The target is immunity protein 50 of a polymorphic toxin system from Sphaerotilaceae, possibly a single domain of the full protein. The binder is a nanobody (VHH), numbered sequentially along its chain rather than by an antibody scheme.

Target sequence: MADRPDLLDYVLFFETEPEWVHSEGWYYGARFSTQRGMDRIIATIAPDEAEFSFEWWQGELLRVRLSSVMASGWEIESSAAKELLRVSFNDERVKFCELQLKPHVRVEWGMSW

Starting nanobody: QVQLQESGGGLVQPGGSLRLSCAASGRTVSGDLMSWFRQAPGKEREFVAVAGSGDRIIFYADSVQGRFTVSRDDAKNTVYLQMNSLKPEDTAVYYCAISDRDGSSDEPDYWGQGTQVTVSS

Here is the predicted structure of the unmutated complex.
């Protein structure tokens, strides 16, 4: 399936409305902030800028930061038991990132060194 | 000639802290990935943490998440690893590594000599 997720798909995935949306349209930027217990995710989605960035904080501790990497593909799996976003990158180093919000916050990533 | 020099290893009690440093010479590290790996006796070298330039990319191995913090000072060509809440399982030789912008698909381009971290009573 080649279709990108729309804004509603991200609202359902993050379980919140974006806290910020680019003035020219959400495809140019939408920022989400969501909380799962002690885990906080702050993410920016900008398909028309090929941007995916996020930070994962546990309390005051930064666990993951990914920013300024050229996103090329976006897939969401969202159900009552699973919330998973997989982003593919057009980058020589970072190949993909999977951000899971259900059943618990987890990040998996693929890197070429 | 690129050289990486780790420092800051030593003997520490469980629950203690150490800060590792790795100074690079022979290249400017801006644009590189700088990473930490470790190797315990009888085990394969394993990934610990990575920091991209400007802290744009930060990932940690699950085993150190929440306890270790990687950071960079590119003006000093140096990467750091702050290790808190140390456990005996963290005992290993810690290696600094650089992956340049033309890097290989399977391992870093440059490695340091390593610094020993021992966590024991």
């Amino acid at each position: 399936m080649a279709d990108r997720p729309d804004l509603l798909d991200y609202v359902l995935f993050f379980e919140t409305e974006p806290e910020w949306v680019h003035s020219e349209g959400w495809y140019y930027g939408a920022r989400f902030s969501t909380q799962r217990g002690m885990d906080r995710i702050i993410a920016t989605i900008a398909p028309d800028e090929a941007e995916f960035s996020f930070e994962w904080w546990q309390g005051e501790l930064l666990r993951v930061r990914l920013s300024s990497v050229m996103a090329s593909g976006w897939e969401i799996e969202s159900s009552a038991a699973k919330e998973l976003l997989r982003v593919s990158f057009n980058d020589e180093r970072v190949k993909f990132c999977e951000l899971q919000l259900k059943p618990h916050v987890r990040v998996e990533w693929g890197m070429s060194w | 000639q690129v050289q990486l020099q780790e420092s800051g290893g030593g003997l520490v009690q469980p629950g203690g802290s150490l800060r590792l440093s790795c100074a690079a010479s022979g290249r400017t590290v801006s644009g590189d990935l700088m990473s930490w790996f470790r190797q315990a006796p009888g085990k394969e070298r394993e990934f610990v943490a990575v920091a991209g330039s400007g802290d744009r990319i930060i990932f940690y191995a699950d085993s150190v998440q929440g306890r270790f913090t990687v950071s960079r000072d590119d003006a000093k060509n140096t990467v750091y690893l702050q290790m808190n809440s140390l456990k005996p399982e963290d005992t290993a030789v810690y290696y600094c590594a650089i992956s340049d912008r033309d890097g290989s698909s399977d391992e870093p381009d440059y490695w340091g000599q390593g610094t020993q971290v021992t966590v024991s009573s």

The site on the target spans strand residues L61 to L66, W109 and M111, and loop residues S67 to V69, D91 to V94, S112 and W113. All structures and binding effects here come from prediction, not measurement. Each mutant is made from and compared with the baseline, the best design up to that point, and mutations always refer to the nanobody.

For D55->E, in CDR2, predicted binding to the target is higher. D55 only grazes target R65, whereas E55 hydrogen-bonds to it through its backbone, and nanobody Q65 gains a hydrogen bond to target R63. The longer acid may sit more comfortably beside the arginine, though the new bond does not involve its side chain. This mutant becomes the baseline.

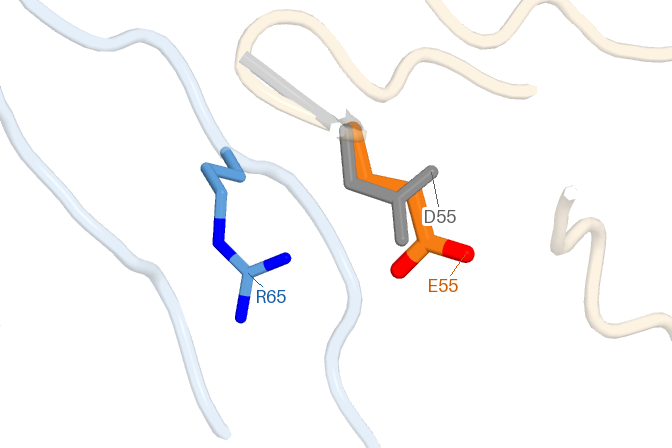
D55->E beside target R65, with the old side chain in gray, the new one in orange and target residues in blue. These views use one predicted model apiece and draw its polar contacts as dashes; the text goes by what most predictions agree on, which may be fewer bonds.

According to the prediction, E55->Y with D100->Y makes the binder much worse at holding the target. In the baseline, E55 bonds to target R65 and D100, in CDR3, lightly touches target R93; the mutant has no reliable pose. Both mutations replace an acid near an arginine with a bulky aromatic ring, and either could be responsible. Neither is kept.

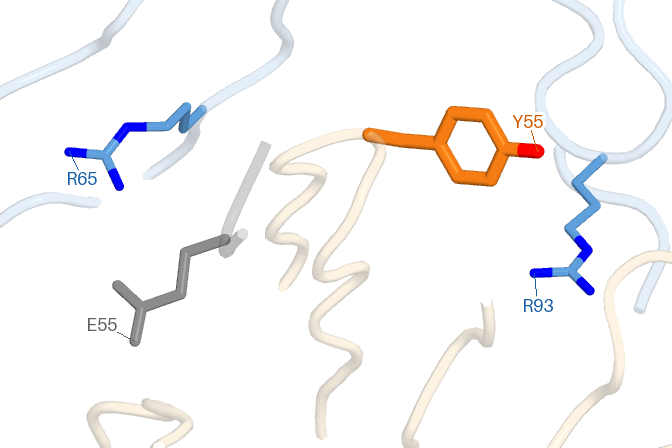
E55->Y overlaid on the baseline pose, with target R65 and R93.

The modelled grip of the F59->S, P108->V mutant on the target loosens sharply. F59, in CDR2, lies against target V64, L66, W109 and M111, while P108, in CDR3, rests on target W113. Serine is too small and polar to cover that hydrophobic patch, and valine lacks proline's rigid ring. The mutant cannot be placed with confidence, the two effects cannot be separated, and both mutations are dropped.

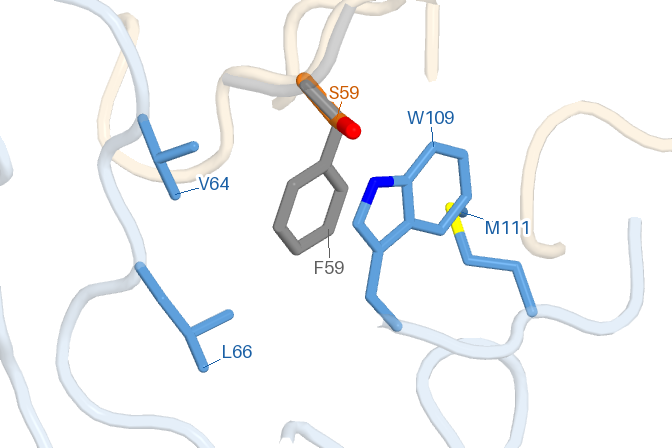
F59->S overlaid on the baseline pose, with target V64, L66, W109 and M111.

With L33->Q, in CDR1, binding to the target drops steeply, per the model. L33 nestles against target R93, M111 and W113, and with glutamine there no dependable pose emerges. The two side chains are similar in size, so the likely cost is burying a polar amide against a largely nonpolar surface. The baseline keeps L33.

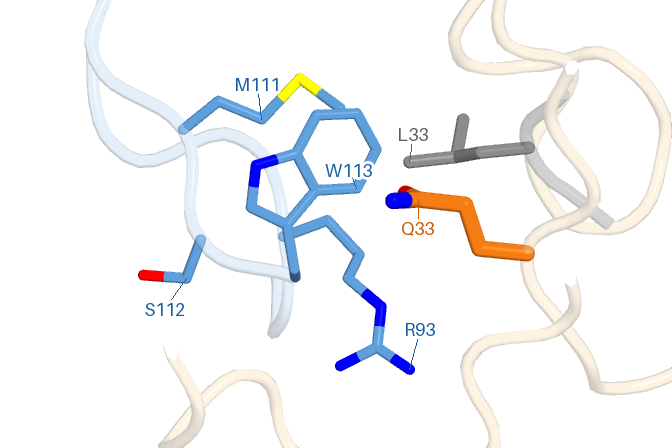
L33->Q with target R93, M111, S112 and W113.

Where S99->A is made, in CDR3, the binder's predicted affinity climbs. S99 has a backbone hydrogen bond to target R93, while A99 only brushes target R93 and W113, and nanobody F59 loses contact with target M111. These contacts do not explain the gain, although alanine might suit the local loop shape. A99 is carried forward.

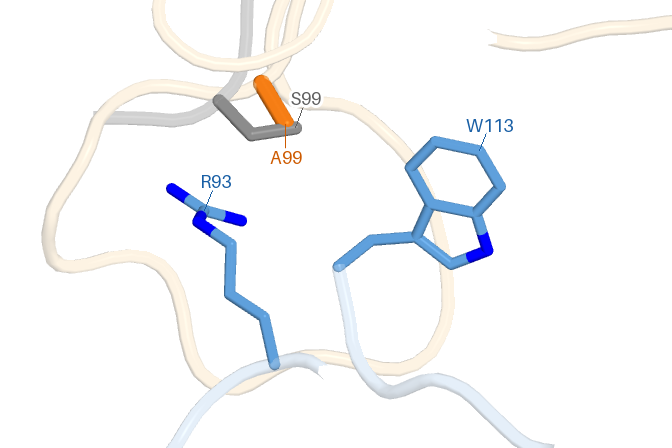
S99->A with target R93 and W113.

For G103->V, in CDR3, computed binding to the target is far lower. G103 skims target E92 and R93, and V103 makes a backbone hydrogen bond to the arginine. Nanobody S104 gains packing on target E92, while nanobody R56 trades a backbone hydrogen bond to target S67 for packing against it. Little here accounts for so large a loss; perhaps the loop tolerates a beta-branched residue poorly. The mutation is discarded.

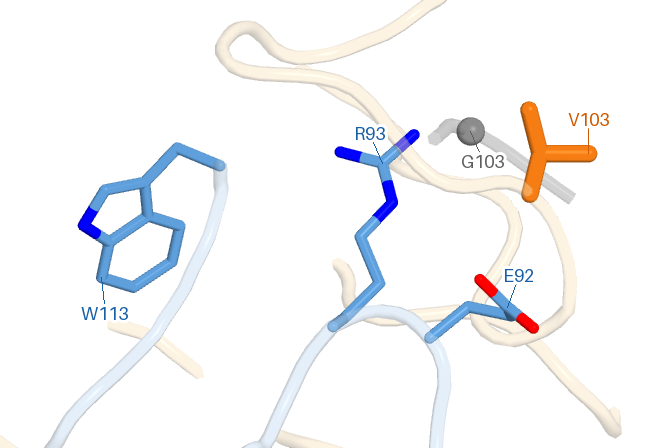
G103->V with target E92, R93 and W113.

The prediction has F59->A making the binder much worse at holding the target. The phenylalanine ring covers target V64, L66 and W109, and the alanine mutant has no convincing pose. Alanine is nonpolar but far smaller, so this single mutation suggests that the patch needs to be filled. F59 stays.

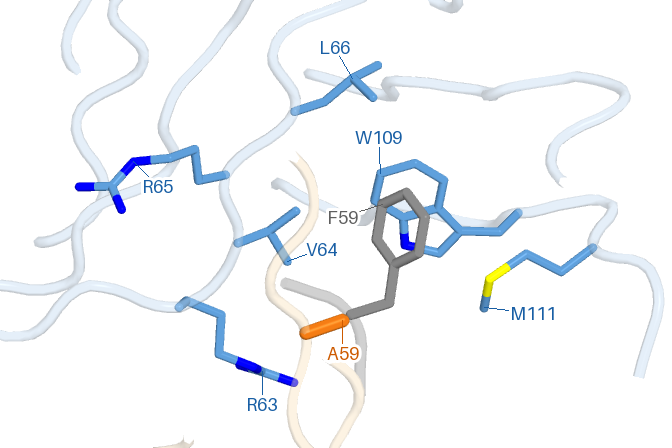
F59->A with target R63, V64, R65, L66, W109 and M111.

The predicted grip of the G103->F, S105->L mutant loosens greatly. In the baseline, G103 lies at the edge of target E92 and R93, and S105, also in CDR3, uses its backbone to hydrogen-bond to target S112 and W113. The mutant's placement is uncertain. Two bulky hydrophobic side chains may disturb this stretch of loop, but their separate effects are unknown. The baseline is unchanged.

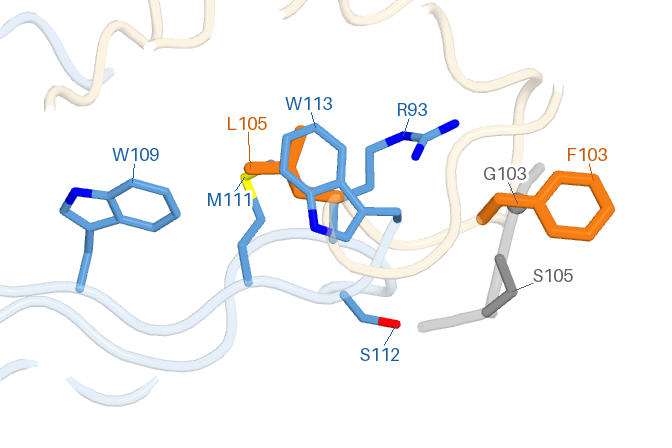
G103->F and S105->L overlaid on the baseline pose, with target R93, W109, M111, S112 and W113.

With L33->F and S105->G together, binding to the target rises, per the model. F33 keeps leucine's contacts with target R93 and M111 but reaches V94 in place of W113. G105 retains both backbone bonds to target S112 and W113, so these do not need the serine hydroxyl. Nanobody G103 gains a backbone bond to target R93, and nanobody I58 stops packing against target R65. The larger hydrophobic ring, the more flexible loop or both could be helping. The pair joins the baseline.

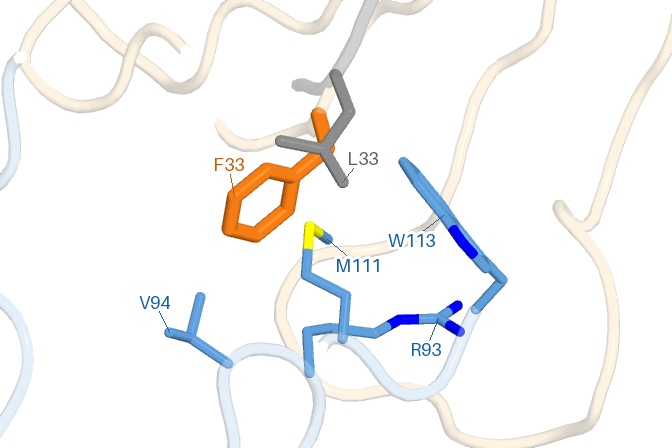
L33->F with target R93, V94, M111 and W113.

Where A99->D and D102->H are made, both in CDR3, predicted affinity slips. Both positions go from glancing contacts to closer ones: D99 makes a backbone bond to target R93 and lies against target W113, and H102 packs and hydrogen-bonds with target E92. Nanobody S104 also gains a backbone bond to target W113. However, nanobody G103 and G105 lose their bonds to target R93 and S112 respectively, and nanobody D109 loses its salt bridge to target R93. These losses seem to outweigh the gains, and the pair is set aside.

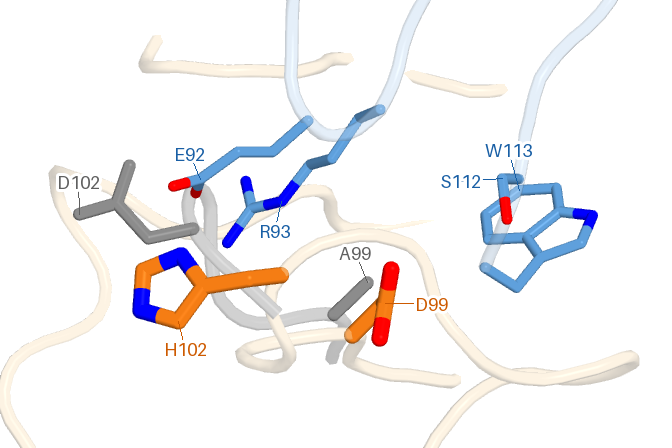
A99->D and D102->H with target E92, R93, S112 and W113.

For A99->G with G105->D, modelled binding to the target is far lower. A99 sits lightly against target R93 and W113, and G105 bonds to target S112 and W113; the mutant has no trustworthy pose. Glycine may leave the base of the loop too floppy, or aspartate may bring unwelcome bulk and charge to the target's C-terminal end. Neither is retained.

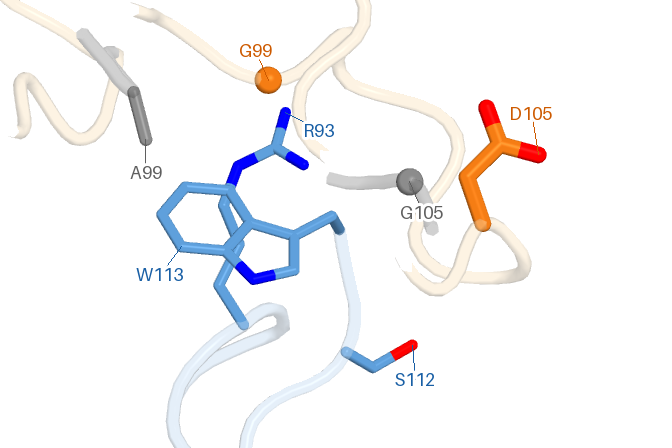
G105->D and A99->G with target R93, S112 and W113.

According to the prediction, G105->R makes the binder far worse at holding the target. R105 keeps the backbone bond to target W113 but not the one to target S112, and nanobody R101 loses its salt bridge to target D91. As the leucine and aspartate mutants also hint, this position probably lacks room for much more than serine. G105 remains.

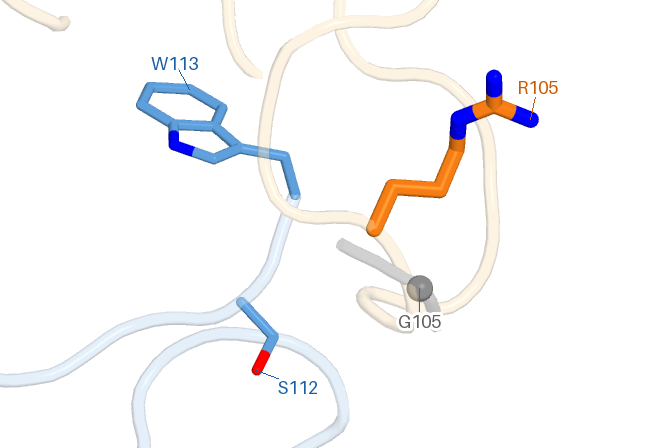
G105->R with target S112 and W113.

The computed grip of the E55->R mutant on the target loosens markedly. E55 has its backbone bond to target R65, whereas the mutant cannot be positioned reliably. Reversing the charge puts one arginine near another, so repulsion is a plausible cause, consistent with both acids being tolerated here. The baseline keeps E55.

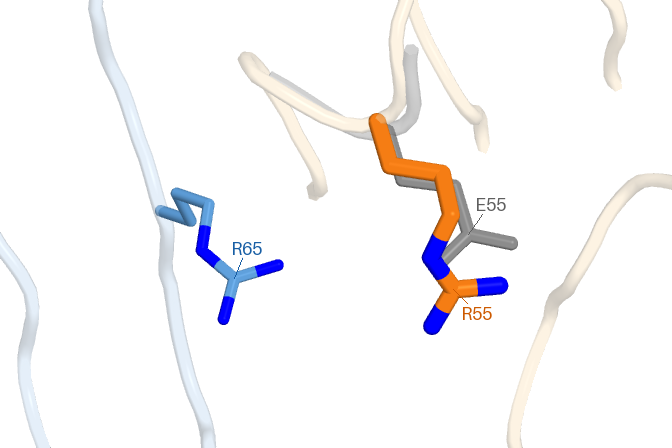
E55->R overlaid on the baseline pose, with target R65.

With D100->E and G103->R, binding to the target rises, per the model. Both positions hydrogen-bond to target R93 through their backbones before and after, so the contacts do not reveal why, or which mutation deserves credit. Since arginine is accommodated at 103, size alone is unlikely to explain the valine and phenylalanine mutants; a flexible, polar side chain may simply fit better. Both mutations enter the baseline.

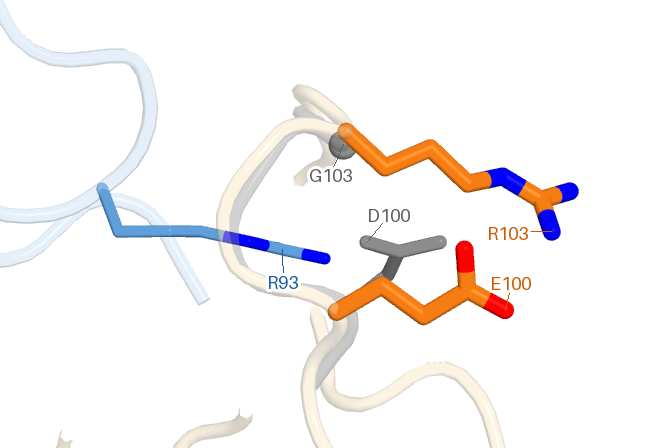
G103->R and D100->E with target R93.

Where F59->Y and G105->W are made, predicted affinity falls a long way. F59 rests on target V64 and W109, G105 bonds to target S112, and no credible pose is found with both replaced. Tyrosine adds a hydroxyl to a hydrophobic patch, and tryptophan is very large for a position that seems to prefer small residues. The tryptophan could suffice, so tyrosine's own effect remains open. Both are dropped.

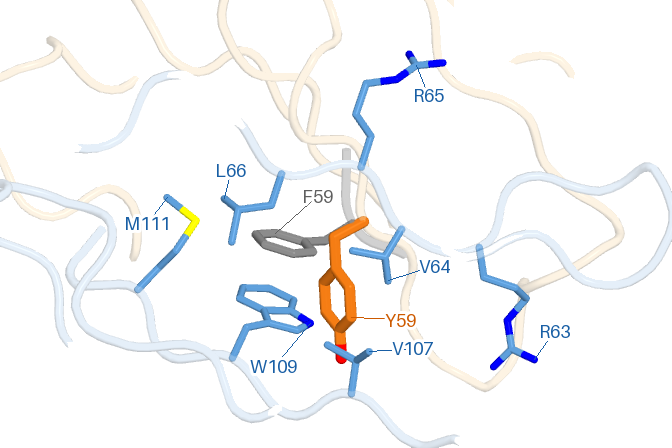
F59->Y overlaid on the baseline pose, with target R63, V64, R65, L66, V107, W109 and M111.

For R101->Q, in CDR3, predicted binding to the target is lower. R101 forms a salt bridge with target D91 and hydrogen-bonds to the backbone of target S68. Q101 does neither and merely grazes target R93, presumably because it is shorter and uncharged. R101 stays.

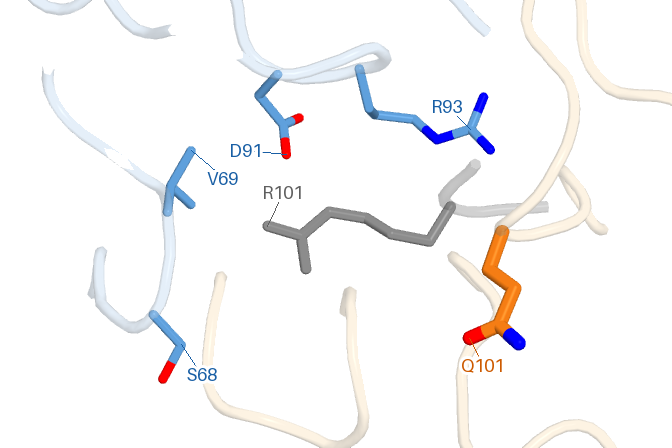
R101->Q with target S68, V69, D91 and R93.

The best design overall is the baseline reached with D100->E and G103->R, which also carries L33->F, D55->E, S99->A and S105->G. It is predicted to bind far better than the starting nanobody, and its interface is modelled with confidence.

Final nanobody: QVQLQESGGGLVQPGGSLRLSCAASGRTVSGDFMSWFRQAPGKEREFVAVAGSGERIIFYADSVQGRFTVSRDDAKNTVYLQMNSLKPEDTAVYYCAIAERDRSGDEPDYWGQGTQVTVSS

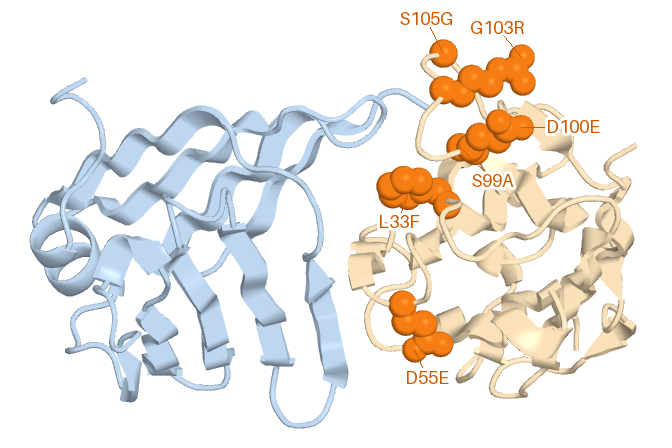
The whole final complex, with the target in pale blue, the nanobody in pale orange and side chains that differ from the start as orange spheres.

The predictions favor a binder that covers this target's hydrophobic surface with large nonpolar side chains: phenylalanine at 59 against target V64 and W109, and phenylalanine or leucine at 33 against target R93 and M111. Nanobody S35, F37, F47, V50 and P108 surround target W113, while nanobody R56 and I58 pair backbone to backbone with target S67 and R65, though none of these is varied alone.

Around that core, the predictions favor glutamate at 55 near target R65, arginine at 101 for target D91, and a CDR3 that holds target R93 through the D109 salt bridge and the backbones of E100 and R103. They also favor alanine at 99 and glycine or serine at 105, beside target S112. They disfavor shrinking F59, glutamine at 33, a positive charge at 55, valine at 103, larger side chains at 105, and new CDR3 contacts that come at the expense of existing salt bridges and backbone bonds.